Side-chain preferences of an antibody Fv modelled against an Aeropyrum camini protein

The starting design is an antibody Fv that lies along a helix of its target, a predicted nucleotidyltransferase from Aeropyrum camini. All structures and outcomes here are computed predictions, and none is a laboratory measurement.

Target sequence: MRDLMHSRGDLEKTVLRIIRQIVLEEAVKLGVEIDEIVLFGSRARGEAREDSDYDILVVVKGNVGRVERRILSTRIASRAARELLIPVDVIVTTVERWRKYSKTVGTVEEAAAGEGGSLVGNRPGDSGTLK

Starting design: VH: QVQLQQSGAELARPGASVKLSCKASGYTFTYYSISWVKQRTGQGLEWIGENDLARDSVYHNEKFRGKATLTADKSSSTAYVQLSSLTSEDSAVYFCARTGSFSPLAYWGQGTLVTVSA VL: DVLMTQTPLSLPVSLGDQASISCRSSQSGPEHLSRYGREWYLQKPGQSPKLLIYKLSDRASGVPDRFSGSGSGTDFTLKISRVEAEDLGVYYCFQGFHTPHTFGGGTKLEIK

Predicted structure:
Amino acid sequence: MRDLMHSRGDLEKTVLRIIRQIVLEEAVKLGVEIDEIVLFGSRARGEAREDSDYDILVVVKGNVGRVERRILSTRIASRAARELLIPVDVIVTTVERWRKYSKTVGTVEEAAAGEGGSLVGNRPGDSGTLK
Amino acid sequence: QVQLQQSGAELARPGASVKLSCKASGYTFTYYSISWVKQRTGQGLEWIGENDLARDSVYHNEKFRGKATLTADKSSSTAYVQLSSLTSEDSAVYFCARTGSFSPLAYWGQGTLVTVSA
Amino acid sequence: DVLMTQTPLSLPVSLGDQASISCRSSQSGPEHLSRYGREWYLQKPGQSPKLLIYKLSDRASGVPDRFSGSGSGTDFTLKISRVEAEDLGVYYCFQGFHTPHTFGGGTKLEIK
């Protein structure tokens, strides 16, 4: 997983941090723990226009069923649309599905694994908070 | 319910270092950034930098690079700023603040006074 | 760095007056995102700063509706429709869009 935050200008960094914060806050409200938040699609590939969608995969911990995942994705997308005025497409998956499908052609998990960058977690070489 | 509790006042000699702490409670510590803000007596506010705890990344105001080092201990939910090579210019109140939605510094600690006397 | 020019430096008022404080940033983000990171803080003597306004015009929890924020482009304004004694102190504008984040120089709201 690539760290796309270092290669982004102030504009995209600000948007991505806001999206991440929305995800984290909505997860807390539903009692769901976040494992990873992945930017993928045209923004991750460097092919995006300024008004292009943000494609976000949210990986949750635990045995979170399909209904709860859909509720979470809807809350995130609705809030992001309202607050950012930019289309944000949100898919919620589990750690188990992430592990299982990241190499399975035709899945969102495979697309995110191949082209995505993480908005959460430690990155190799980030010396600002290490040692 | 969100609380940021800062360590007590520091008196230091020029050339020394001090490490200030900011203990967080009432929320998931690693989901939010902690910023540090400097205020000299009778002066305005300066943003020192931010520890983005969700990514373990630090963003500095370049003015404070080498002066201020931001760290955190996730197990104790405590953020730190270490001030090195102290001079009288470093005498100030240092605040920690947690971000709220959409960036604002919504929750502030009470501040820690650092006095550097020659 | 984004320079935040705040005016006036001192604003003497009588209780019940309207008050207006202006802030100009040396640069802004794209128009559709320009409101993010535009904030106002109040600091009373001996206290930590307190968030009043974020996202250009949104009031923080517990902030009375006599406080309003507005602006466009590089300019934004805090207005107090009827100043009360609890409103006295130093007001700071802030931009949190560009790194490093920067505060304005402050405006002291005080009794004439």

Binder residues carry the prefix H: (heavy chain) or L: (light chain), target residues carry none, and numbering is sequential along each chain.

The light chain covers one end of the helix, with L:P30, L:L33 and L:F97 against L11 and L:Y36 against I18. Further along, H:F102 lies on I18 and E83, H:D52 forms a salt bridge with R20, H:S101 hydrogen-bonds to E25, and H:Y31 rests on L24. H:A54 and H:R55 hold the backbone of the target loop from S118 to G121. The starting design is the first working design, the one from which variants are built and against which they are judged.

1. Following H:Y31R and H:G100R, the complex shows severely impaired predicted binding. In CDR-H1, H:Y31 covers L24 and hydrogen-bonds to the backbone of I34, whereas H:G100 in CDR-H3 has no lasting contact. The variant cannot be placed reliably. Extra positive charge may be unwelcome near a helix bearing R17 and R20.

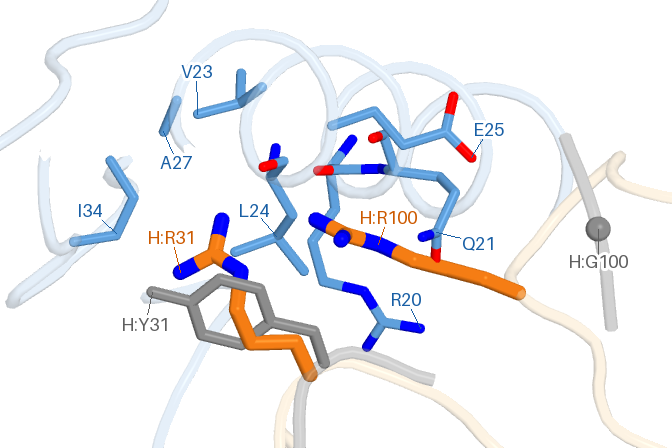
H:Y31R and H:G100R overlaid on the earlier pose near R20, L24 and E25, with old side chains gray, new ones orange and target residues blue. The close-ups each come from a single predicted structure, whose polar contacts are dashed; the text follows the consensus of the predictions, so the two can differ.

2. Of the working design and the H:Y31P, H:S57E variant, the better predicted binder is the working design, by far. H:S57 in CDR-H2 only grazes T129, so the more evident sacrifice is the tyrosine on L24. Proline also constrains the backbone, but with no dependable pose the cause remains open.

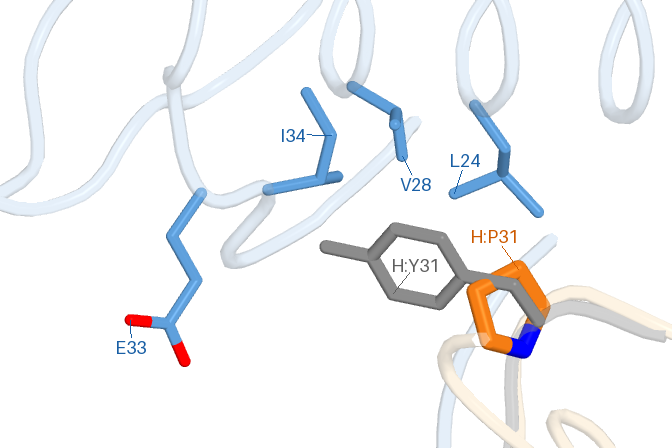
H:Y31P overlaid on the earlier pose beside L24, V28 and I34.

3. The next substitutions are H:S101K and L:P30Y, and predicted binding holds about level. The lysine replaces a hydrogen bond to E25 with salt bridges to E25 and E83, but approaches the like-charged R79. In CDR-L1, the tyrosine keeps the L11 contact and adds hydrogen bonds to T14 and the D10 backbone. The pose shifts and L:F97 leaves T14, so gains and costs may cancel. Neither substitution is kept.

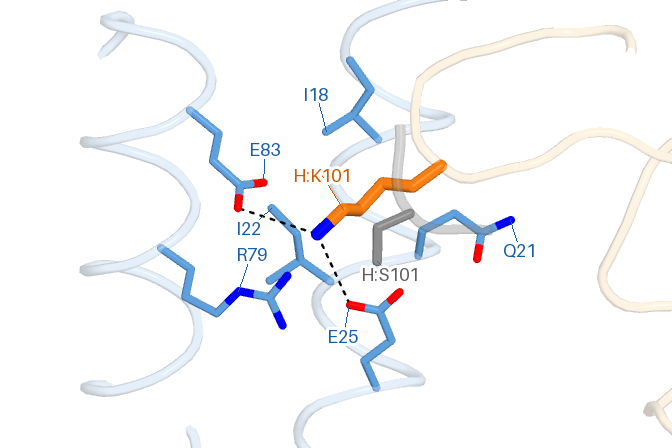
H:S101K among E25, R79 and E83.

4. The H:Y32F, H:S101Y variant is built from the working design and is predicted to be much the weaker binder. H:Y32, which lies against Q21, loses its hydroxyl, while the small serine that bonds to E25 becomes a bulky ring. Crowding near E25 is plausible, although the modelled placement is too uncertain to show it.

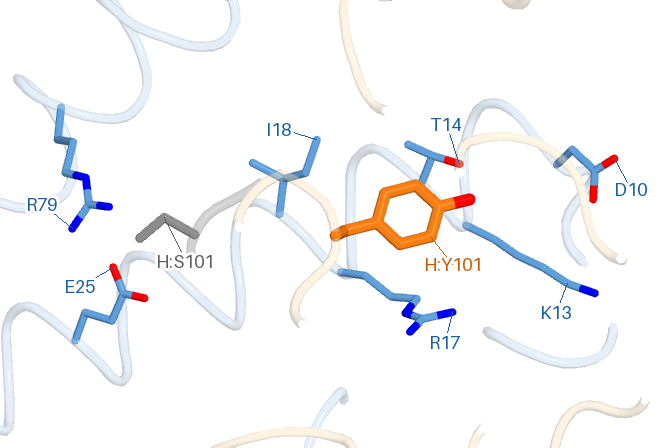
H:S101Y overlaid on the earlier pose, with R17, I18, E25 and R79.

5. Following H:Y32Q and L:F97I, predicted binding is essentially unchanged. The glutamine only brushes Q21 and its neighbours, and the isoleucine in CDR-L3 exchanges packing on L11 and T14 for a backbone hydrogen bond to T14. In the shifted pose H:E50 gains a salt bridge with K13, which may compensate. The working design stays.

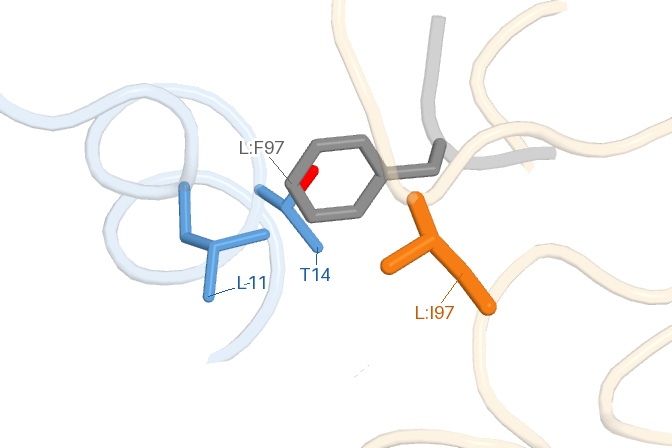
L:F97I beside L11 and T14.

6. Between the working design and the H:S101K, L:F97T variant, the prediction strongly favors the working design. No trustworthy pose emerges. Since design 3 tolerates the same lysine, suspicion falls on the small, polar threonine replacing a ring on L11 and T14, though the lysine may instead depend on L:P30Y.

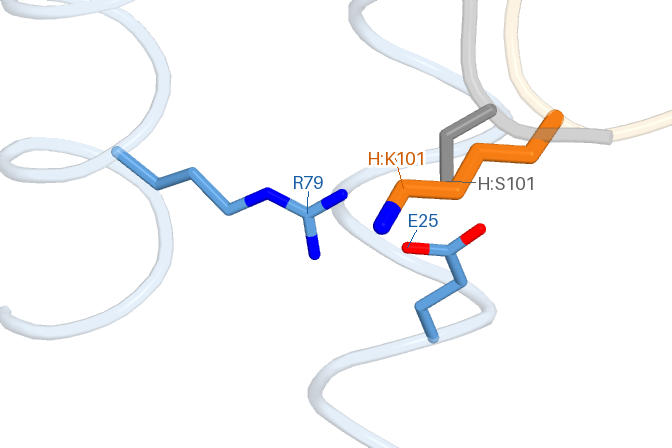
H:S101K with E25 and R79.

7. With H:D52G, H:R55A and H:F102L together, predicted binding worsens sharply. The substitutions remove the salt bridge to R20, the arginine that reaches D3, M5 and the S118 loop, and the ring on I18 and E83. The variant finds no settled position, and the loss cannot be apportioned.

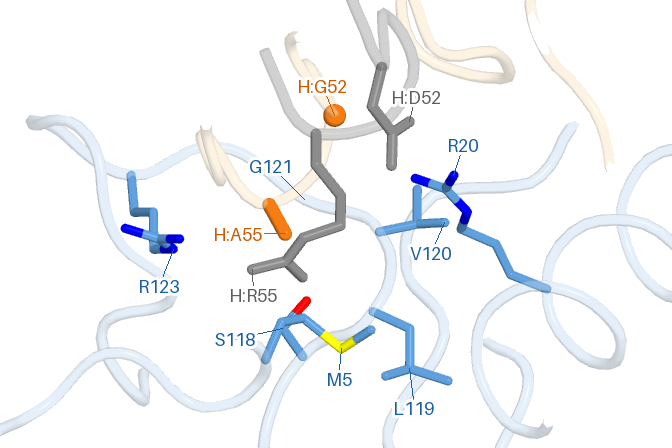
H:R55A and H:D52G near R20 and the loop from S118 to G121.

8. The H:Y31H, L:F97Y variant is expected to be the weaker binder. The histidine keeps L24 and adds V120 but gives up the bond to I34. The tyrosine makes no persistent contact where phenylalanine covered L11 and T14, and the pose moves. Its hydroxyl may suit that largely nonpolar patch poorly.

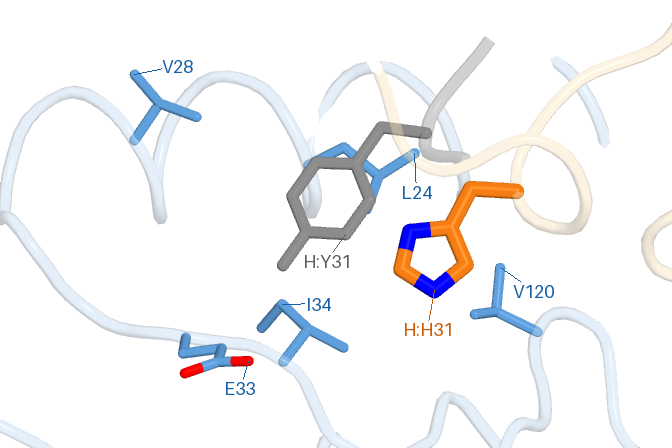
H:Y31H among L24, I34 and V120.

9. Following H:Y31H, H:R55K and L:T99D, the complex shows improved predicted binding. The histidine stays on L24 and gains a backbone hydrogen bond to Q21. The lysine bonds to the backbone of S118 and G121 and lies along L119 and V120, losing the arginine's salt bridge to D3 but also its unfavorable proximity to R20. In CDR-L3, a threonine that scarcely reached D10 becomes an aspartate paired with K13. H:Y32 and H:S33 also gain hydrogen bonds, to E25 and R17 respectively. Better charge matching is a likely explanation, though no substitution is isolated. This becomes the working design.

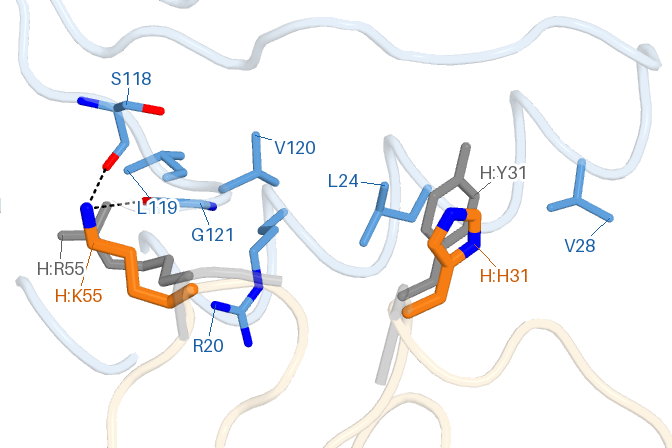
H:R55K and H:Y31H near R20, L24 and the loop from S118 to G121.

10. Of the new working design and its H:S33A, H:K55R variant, the former is by far the better predicted binder. Alanine cannot keep the hydrogen bond to R17, and the restored arginine touches L119 without bonding to the loop backbone. As the pose shifts, the bonds from H:H31 to Q21 and H:Y32 to E25 also disappear. The lost polar contacts probably outweigh new packing on V120 and Q21.

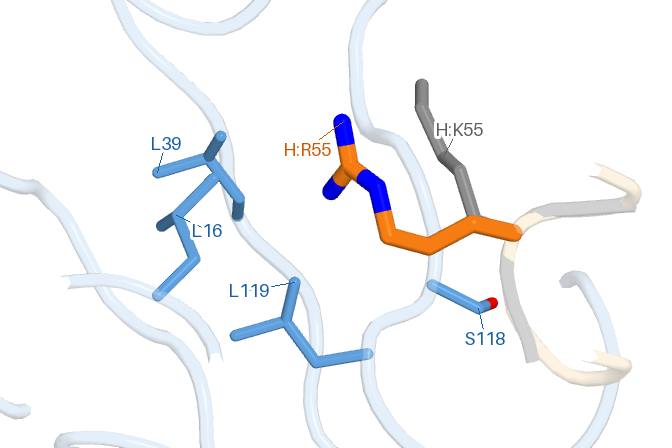
H:K55R near S118 and L119, with the old binder overlaid on the new pose.

11. The next substitutions are H:A54D and L:F97W, and predicted binding falls steeply. H:A54 nestles against R20 while bonding backbone to backbone with G121, and L:F97 now lies on D10 and T14. Both replacements are larger and may not fit, even though aspartate could in principle pair with R20. The pose is too uncertain to decide.

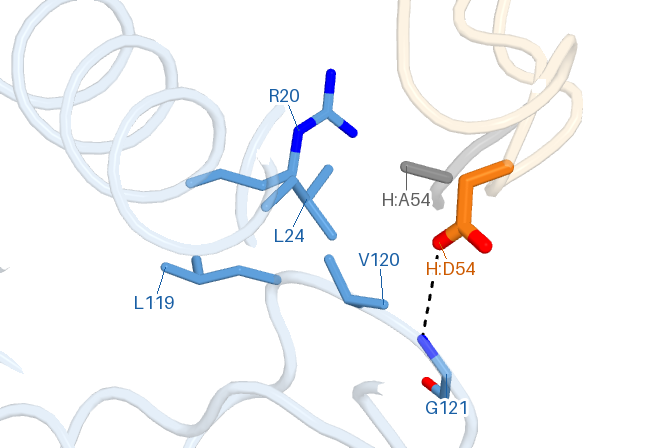
H:A54D beside R20, V120 and G121.

12. The H:A54N, L:Y36R variant is predicted to be a far weaker binder and cannot be positioned with confidence. L:Y36 covers I18 and hydrogen-bonds to E83, so arginine brings charge to a partly hydrophobic site. A second setback involving a larger residue at H:54 suggests limited room there, although each comes with another substitution.

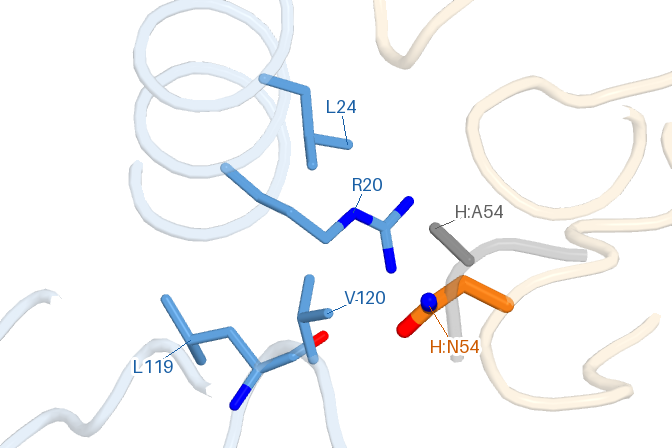
H:A54N beside R20, L119 and V120.

13. Following H:S103L and L:Y36F, predicted binding improves. Where the CDR-H3 serine had no regular partner, leucine lies against R17 and I18. Phenylalanine surrenders the hydrogen bonds to E83 but keeps I18 and reaches L84, while H:F102 loses touch with I22. Enclosing I18 in nonpolar side chains appears to be worth more than the lost bonds. Both substitutions are carried forward.

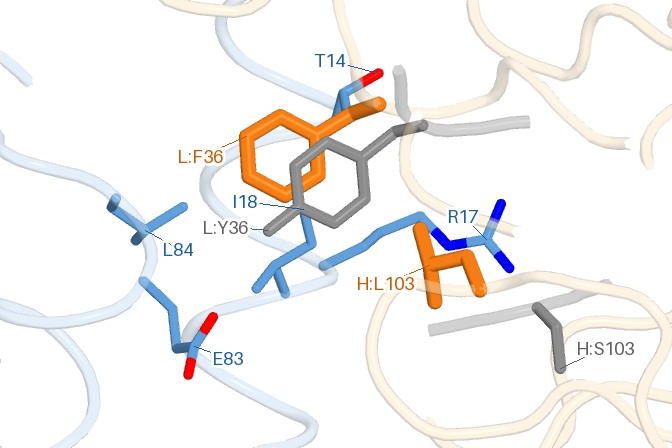
L:Y36F and H:S103L around R17, I18, E83 and L84.

14. Of the working design and the H:S101T, H:P104Q variant, the better predicted binder is the variant. Threonine preserves the hydrogen bonds that serine by now makes to E25 and R79 and adds packing on E25, although H:Y32 slips off Q21. Neither residue at H:104 engages the target steadily, so the contacts cannot explain any contribution from that position. Both substitutions are kept.

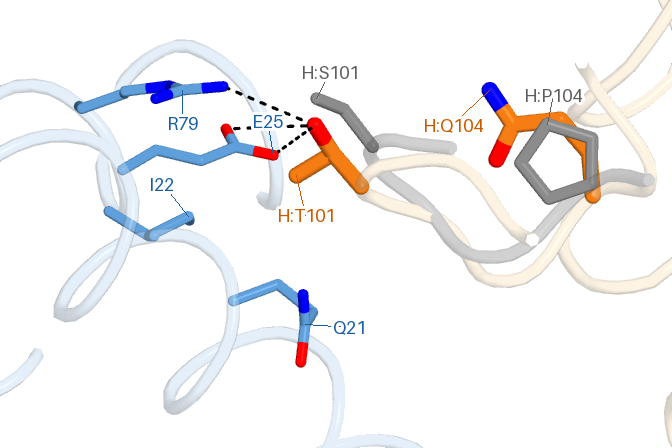
H:S101T and H:P104Q, with Q21, E25 and R79.

Design 14 is the best overall, with a confidently modelled interface and far better predicted binding than the start. It carries H:Y31H, H:R55K, H:S101T, H:S103L, H:P104Q, L:Y36F and L:T99D.

Final design: VH: QVQLQQSGAELARPGASVKLSCKASGYTFTHYSISWVKQRTGQGLEWIGENDLAKDSVYHNEKFRGKATLTADKSSSTAYVQLSSLTSEDSAVYFCARTGTFLQLAYWGQGTLVTVSA VL: DVLMTQTPLSLPVSLGDQASISCRSSQSGPEHLSRFGREWYLQKPGQSPKLLIYKLSDRASGVPDRFSGSGSGTDFTLKISRVEAEDLGVYYCFQGFHDPHTFGGGTKLEIK

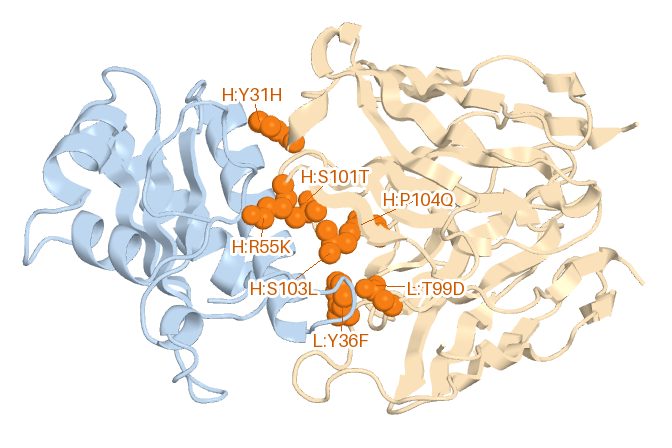
The final complex, with the target pale blue, the binder pale orange and side chains that differ from the start as orange spheres.

The predictions favor a binder that follows the chemistry of the target helix. Its hydrophobic positions call for nonpolar cover: L:P30 and L:L33 on L11, and H:F102, H:L103 and L:F36 around I18. Its basic residues call for acids, with L:D99 facing K13, H:E50 and H:D52 facing R17, and H:D52 also facing R20. Small hydroxyl side chains suit H:33, against R17, and H:101, between E25 and R79. Histidine at H:31 covers L24, while alanine at H:54 and lysine at H:55 hold the neighbouring loop by its backbone.

Because substitutions always come in groups, the cautions are provisional. The predictions discourage enlarging H:54, stripping the side chains that engage R17 and R20, placing tyrosine at H:101, and introducing arginine at H:31, H:100 or L:36. At L:97 they favor retaining phenylalanine, with isoleucine apparently tolerated, over threonine, tyrosine or tryptophan.